Engineer: The surface to cover belongs to a YodL-like protein from Bacillaceae. It combines a helical stretch, two strand positions and several loops, and it mixes greasy side chains with polar and positively charged ones. The binder is a small 81-residue protein. These are the two starting sequences.

Target: MLKSKRLSWSALRKKDYEIALFQTEHPRDRKGYRMVYRGIINAESHFDVVTKVFKMFNIKDLIPKNYQGRTVMSGDIIMIVDHYEKKRYYRLQSGGWTEVNRLHVC

Starting binder: SIELSFRELYRALARNSDDPDAAIFLVREALRSARRSREPNAPRQARVLQRFLDRLQRAQSRGTFRLDRETISNLIRRLEQ

What should a reader keep in mind about that surface?

Analyst: On the target, the helices supply F47, V50, T51, F54, K55 and N58, the strands supply L92 and W97, and the loops supply I59, S74, Q93, S94, G95 and G96, among others. Structures and effects alike are computed by a structural model; they are plausible, but no experiment has checked them. The starting binder has no clear predicted way of sitting on this surface.

Engineer: The first variant carries two substitutions, A12→I in the binder's helix 1 and S17→R in a loop. What do the old residues touch?

Analyst: Nothing that can be named, because the starting pose is unclear. The pair is predicted to be advantageous, and both substitutions enter the working design. I12 now rests against the target's F54 and N58, while R17 finds no lasting partner. A larger greasy side chain probably suits F54 better than alanine does, but the two changes arrive together, so neither can be credited alone.

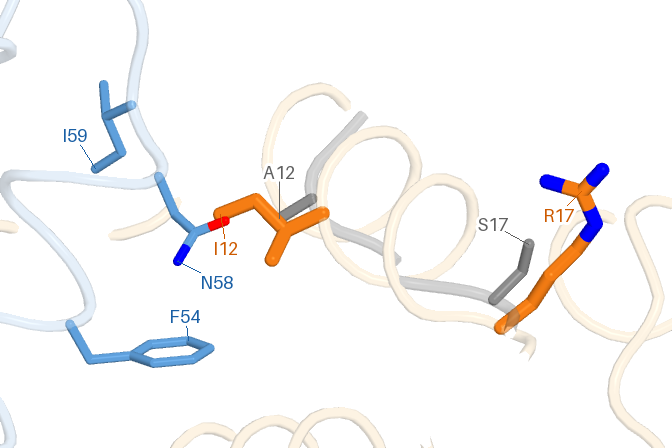
Close-up of A12→I and S17→R near the target's F54, N58 and I59, with old side chains in gray, new ones in orange and target residues in blue. Each close-up shows one of several predicted models, with close polar atoms joined by dashes; a bond that most other predictions lack is treated as absent in the text.

Engineer: Next is E8→W, also in helix 1. That swaps a negative charge for a big aromatic ring.

Analyst: In the working design, E8 makes only a slight contact with the target's I59. The substitution comes out behind in the prediction, so E8 stays. With W8 the model no longer settles on a clear pose. So slight a contact doesn't account for the loss, and the cause remains open.

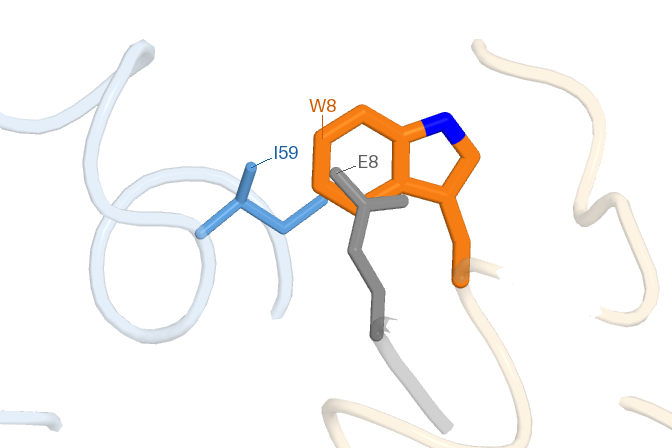
Close-up of E8→W beside the target's I59.

Engineer: What about D19→S, in the loop before helix 2? Both side chains are polar.

Analyst: D19's side chain hydrogen-bonds to the backbone of the target's S74 and also lies against that residue. The predicted effect of the change is negative, and D19 is kept. No clear pose remains to show what S19 does. Serine is shorter and uncharged, so it may be a poor stand-in for aspartate here.

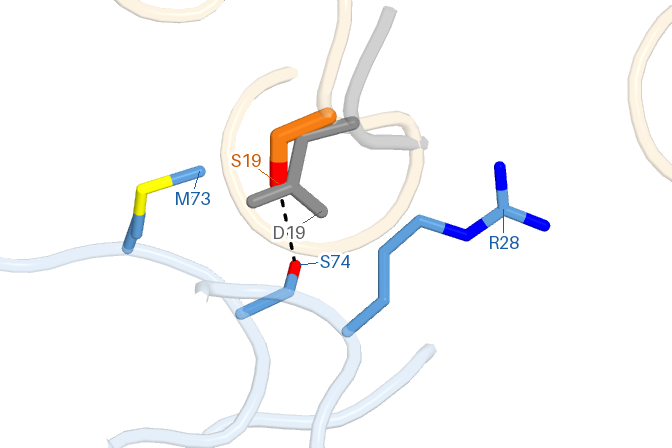
Close-up of D19→S near the target's R28, M73 and S74.

Engineer: Now back to position 12, with I12→E. The isoleucine sits against the target's F54 and N58.

Analyst: This one is predicted to be strongly damaging, and I12 stays in the working design. The variant has no clear pose of its own. The likely problem is a charged side chain placed where a greasy one had met F54.

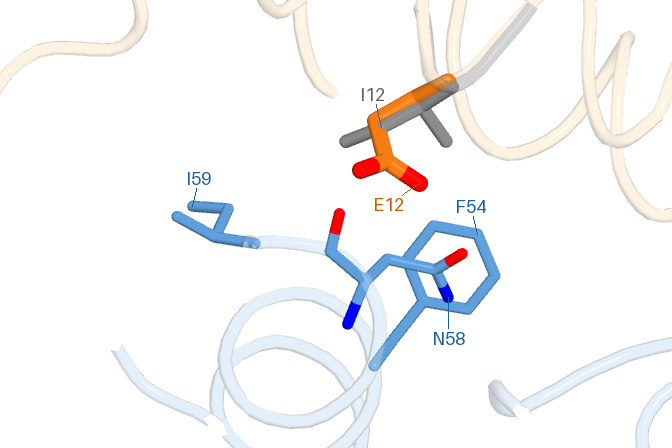
Close-up of I12→E, with the variant laid onto the earlier design's pose, near the target's F54, N58 and I59.

Engineer: Position 25 in helix 2 comes up now, with F25→L. What does the phenylalanine reach?

Analyst: A lot: F47, T51, F54, L92, G96 and W97 of the target. Swapping it for leucine falls far behind in the prediction, so F25 remains. The clear pose disappears as well. Leucine is still greasy but has no aromatic ring, which suggests that greasiness alone isn't enough at this spot.

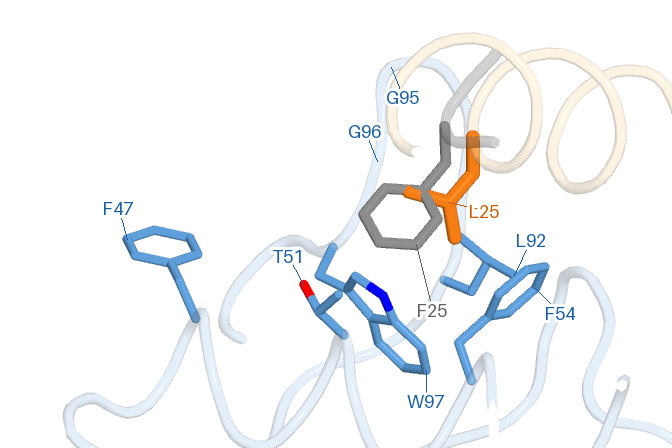
Close-up of F25→L among the target's F47, T51, F54, L92, G95, G96 and W97.

Engineer: Does the same change fare differently in company? This variant joins F25→L with E29→V and R32→M, all in helix 2. E29 touches the target's F47 and T51, and R32 touches F47.

Analyst: The trio is again predicted to be heavily damaging, and none of it is adopted. No clear pose survives. F25→L alone already does this much harm, so the result says little about V29 or M32.

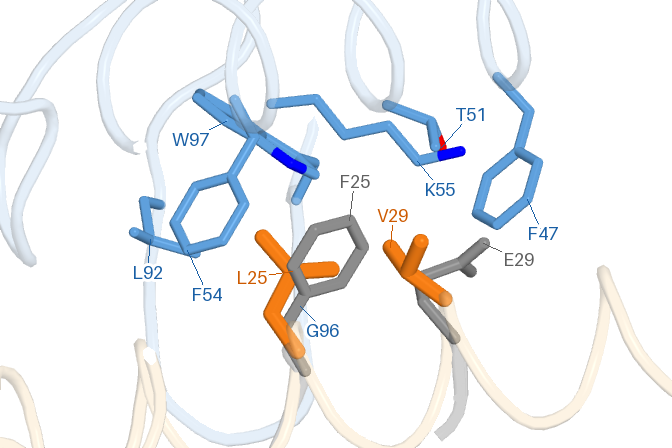
Close-up of F25→L and E29→V near the target's F47, T51, F54, K55, L92, G96 and W97.

Engineer: And F25→S, which puts a small polar side chain among those same six target residues?

Analyst: A large negative effect is predicted, and F25 stays. The model again finds no clear pose. Serine is too small and too polar to replace the ring's greasy contacts, which is the probable reason.

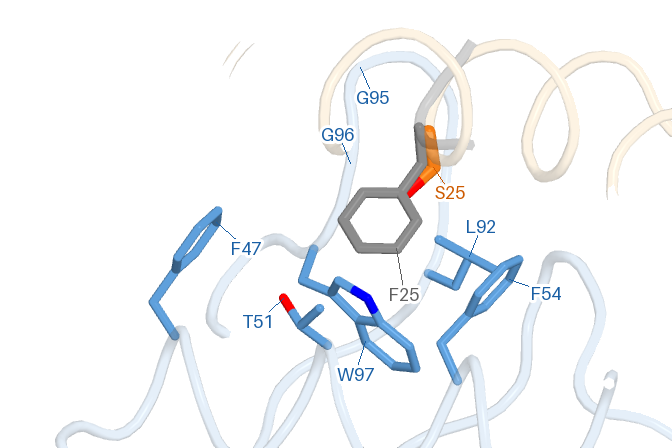
Close-up of F25→S among the target's F47, T51, F54, L92, G95, G96 and W97.

Engineer: Let's return to helix 1 for R15→S. The arginine lies against the target's T71.

Analyst: This substitution is tolerated in the prediction, roughly level with the working design, which keeps R15. S15 has no lasting contact with the target. Apparently the single contact with T71 contributes little.

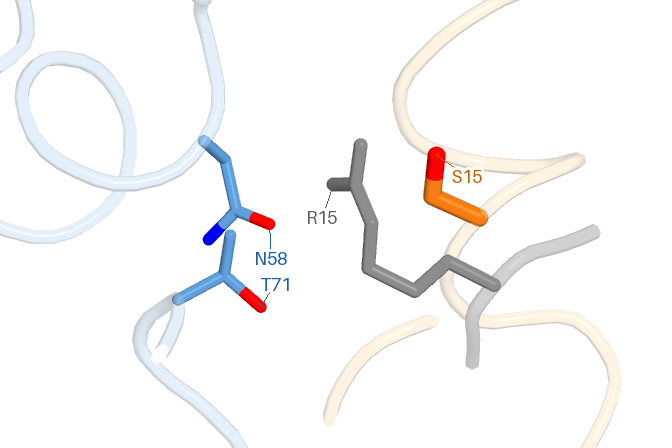
Close-up of R15→S near the target's N58 and T71.

Engineer: Position 25 once more, with F25→W. It exchanges one aromatic ring for a larger one, against the same six target residues.

Analyst: It comes out ahead in the prediction, and W25 joins the working design. The tryptophan keeps T51, F54, L92, G96 and W97 but gives up F47. Nearby, D19 gains a hydrogen bond to S74 while D21 loses its bonds to S74 and the backbone of G95, and the backbone bond to K55 passes from I2 to E3. The larger ring probably fills this greasy area well.

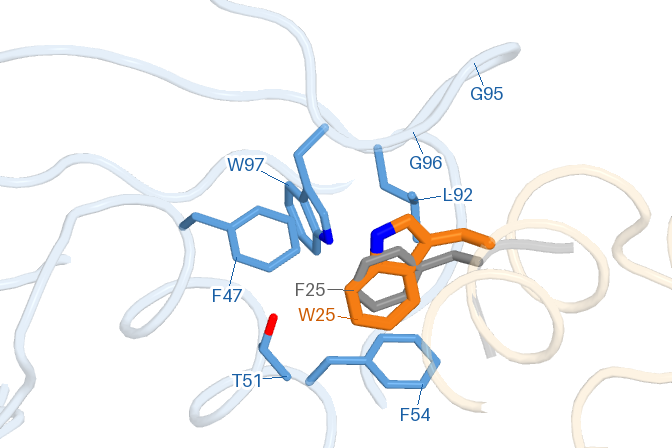
Close-up of F25→W among the target's F47, T51, F54, L92, G95, G96 and W97.

Engineer: The next variant pairs L4→Q with E8→D. L4 lies against the target's K55, and E8 against I59.

Analyst: Together they are predicted to be severely damaging, so L4 and E8 stay. Q4 has no lasting contact, D8 has only a weak one with I59, and E3 loses its backbone bond to K55. The whole pose shifts, with L26 now reaching F54. Losing a greasy side chain and shortening an acidic one may both matter, but the variant can't separate them.

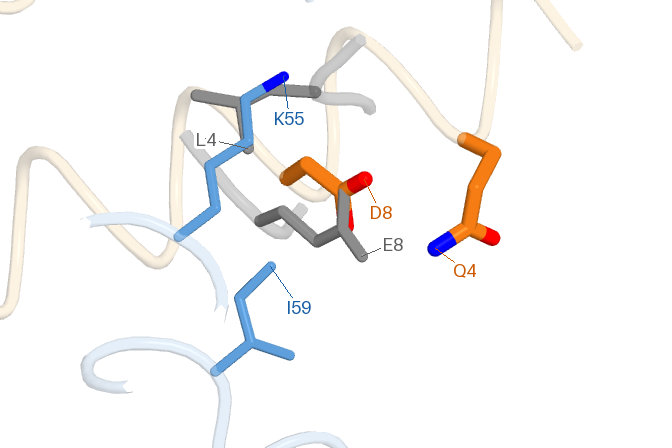
Close-up of L4→Q and E8→D near the target's K55 and I59.

Engineer: Here is another combination: I2→Q, D18→V and D21→Q. I2 touches the target's T51 and K55, D18 touches nothing steadily, and D21 lies against Q93 and S94 while its side chain bonds to the backbone of S94.

Analyst: The predicted effect is strongly negative, and all three original residues remain. Q2 keeps T51 but loses K55, and V18 still has no partner. Q21 holds Q93 and S94 and adds S74, including a hydrogen bond, while D19 no longer rests against S74. Most contacts persist, so they don't explain so large a drop, and no single change can be blamed.

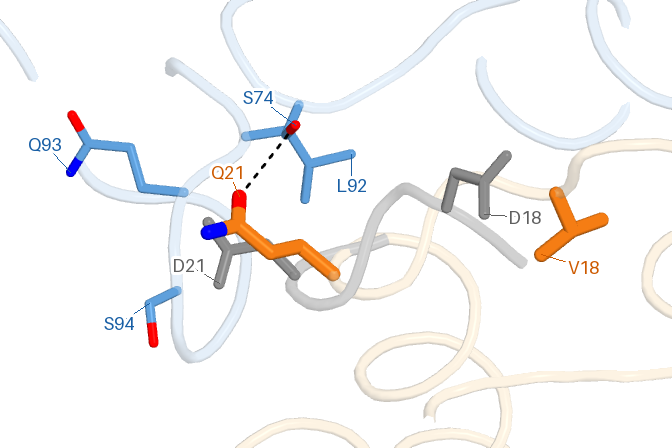
Close-up of D18→V and D21→Q near the target's S74, L92, Q93 and S94.

Engineer: E29→V now stands on its own, with W25 in place. E29 rests against the target's F47.

Analyst: By itself it is predicted to be advantageous, and V29 is carried forward. Its own contacts with F47 and T51 are faint. Elsewhere, W25 reaches V50, R15 reaches N58, and R28's side chain bonds to the backbone of G95, while D19 loses M73. Taking a charge away from beside greasy F47 is a reasonable explanation.

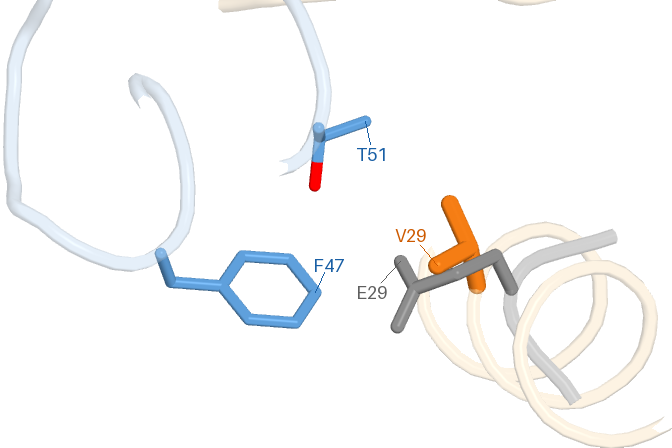
Close-up of E29→V near the target's F47 and T51.

Engineer: What happens with R15→P? In the current pose the arginine lies against N58 and T71 of the target, and its side chain bonds to the backbone of N58.

Analyst: The prediction favors it, and P15 enters the working design. That is surprising, since P15 itself has no lasting contact with the target. D21 now touches G95 and bonds to its backbone, and I24 touches G95 too, but I2 loses T51 and E8 loses I59. The contacts give no clear reason for the gain.

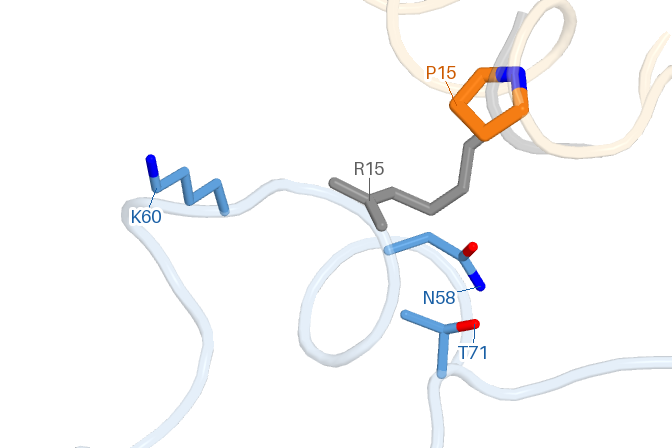
Close-up of R15→P near the target's N58, K60 and T71.

Engineer: Then W25→F restores the original ring in this newer background. The tryptophan now covers V50, T51, F54, L92, G96 and W97.

Analyst: The two come out about even in the prediction, and W25 stays. F25 trades V50 for F47 and keeps the other five. I2 regains T51, and the hydrogen bond to S74 moves from D19 to D21, which also rests against that residue; V29 loses F47. Either aromatic side chain seems able to serve here.

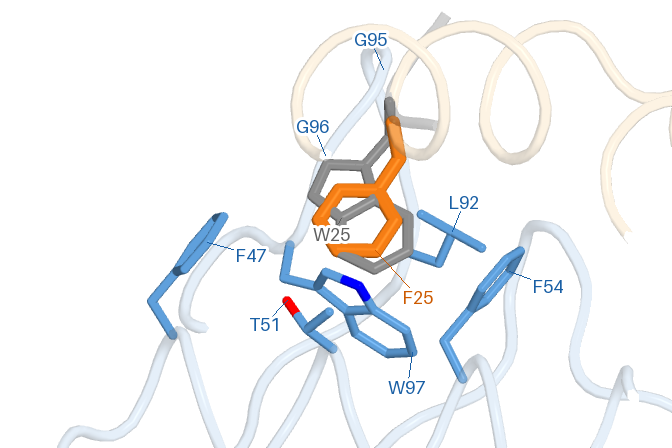
Close-up of W25→F among the target's F47, T51, F54, L92, G95, G96 and W97.

Engineer: Three substitutions come together next: R11→E and P15→N in helix 1, and L26→I in helix 2. R11 has faint contacts with I59 and D61 of the target, P15 has none that last, and L26 rests against F54.

Analyst: As a set they come out ahead in the prediction, and all three are carried forward. E11 lies against I59 and its side chain bonds to the backbone of K60, N15's side chain bonds to the backbone of N58, and I26 keeps F54. E8 regains I59, and I2 and V29 reach T51. In exchange, L4 loses K55 and I12 loses K55 and N58. The new polar bonds may help, though the share owed to each change is unknown.

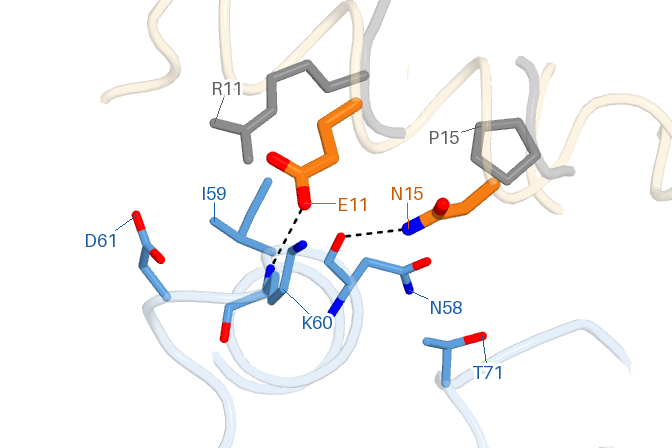
Close-up of R11→E and P15→N near the target's N58, I59, K60, D61 and T71.

Engineer: And W25→P, set against the same six target residues that the tryptophan covers?

Analyst: It is predicted to be highly damaging, so W25 stays. P25 touches only G95, although D21 does gain contact with S74. Proline is small and has no aromatic ring, so the broad greasy contact is probably what goes missing.

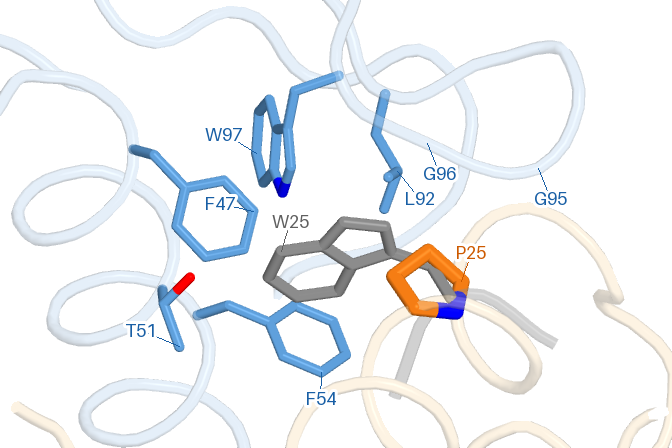
Close-up of W25→P among the target's F47, T51, F54, L92, G95, G96 and W97.

Engineer: Which design stands as the overall best?

Analyst: It is the working design with E11, N15 and I26 in place, alongside I12, R17, W25 and V29. It is predicted to be far better than the starting binder, and its modelled pose is clear.

Final binder: SIELSFRELYEILANNRDDPDAAIWIVRVALRSARRSREPNAPRQARVLQRFLDRLQRAQSRGTFRLDRETISNLIRRLEQ

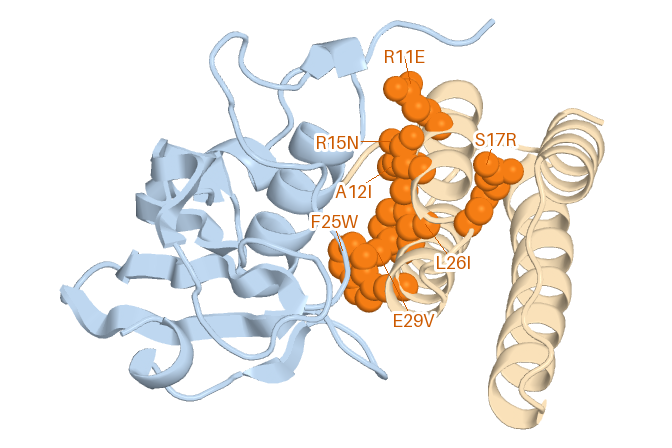
The whole final complex, with the target in pale blue, the binder in pale orange and the side chains that differ from the start as orange spheres.

Engineer: So what does this target want from a binder?

Analyst: Above all, the predictions favor an aromatic side chain at position 25, set against T51, F54, L92, G96 and W97. Tryptophan or phenylalanine serves; leucine, serine and proline are all costly. Position 12 favors a greasy side chain near F54 and I59, and glutamate there does great harm. At position 29, valine is preferred to glutamate.

Around the edge, polar chemistry has its place. D19 is worth keeping for its bonds to S74. E8, which pairs with K55 in the final model, is better than tryptophan. Keeping I2, L4 and D21 looks prudent, but their replacements were tried only in combinations. Position 15 is forgiving: serine matches arginine, and proline beats it. Asparagine there, like E11 and I26, belongs to a favorable set whose members aren't separated.

The things to avoid are a charge facing F54 and the loss of the ring at 25. A contact count is also a poor guide by itself, since P15 improves the prediction while touching nothing.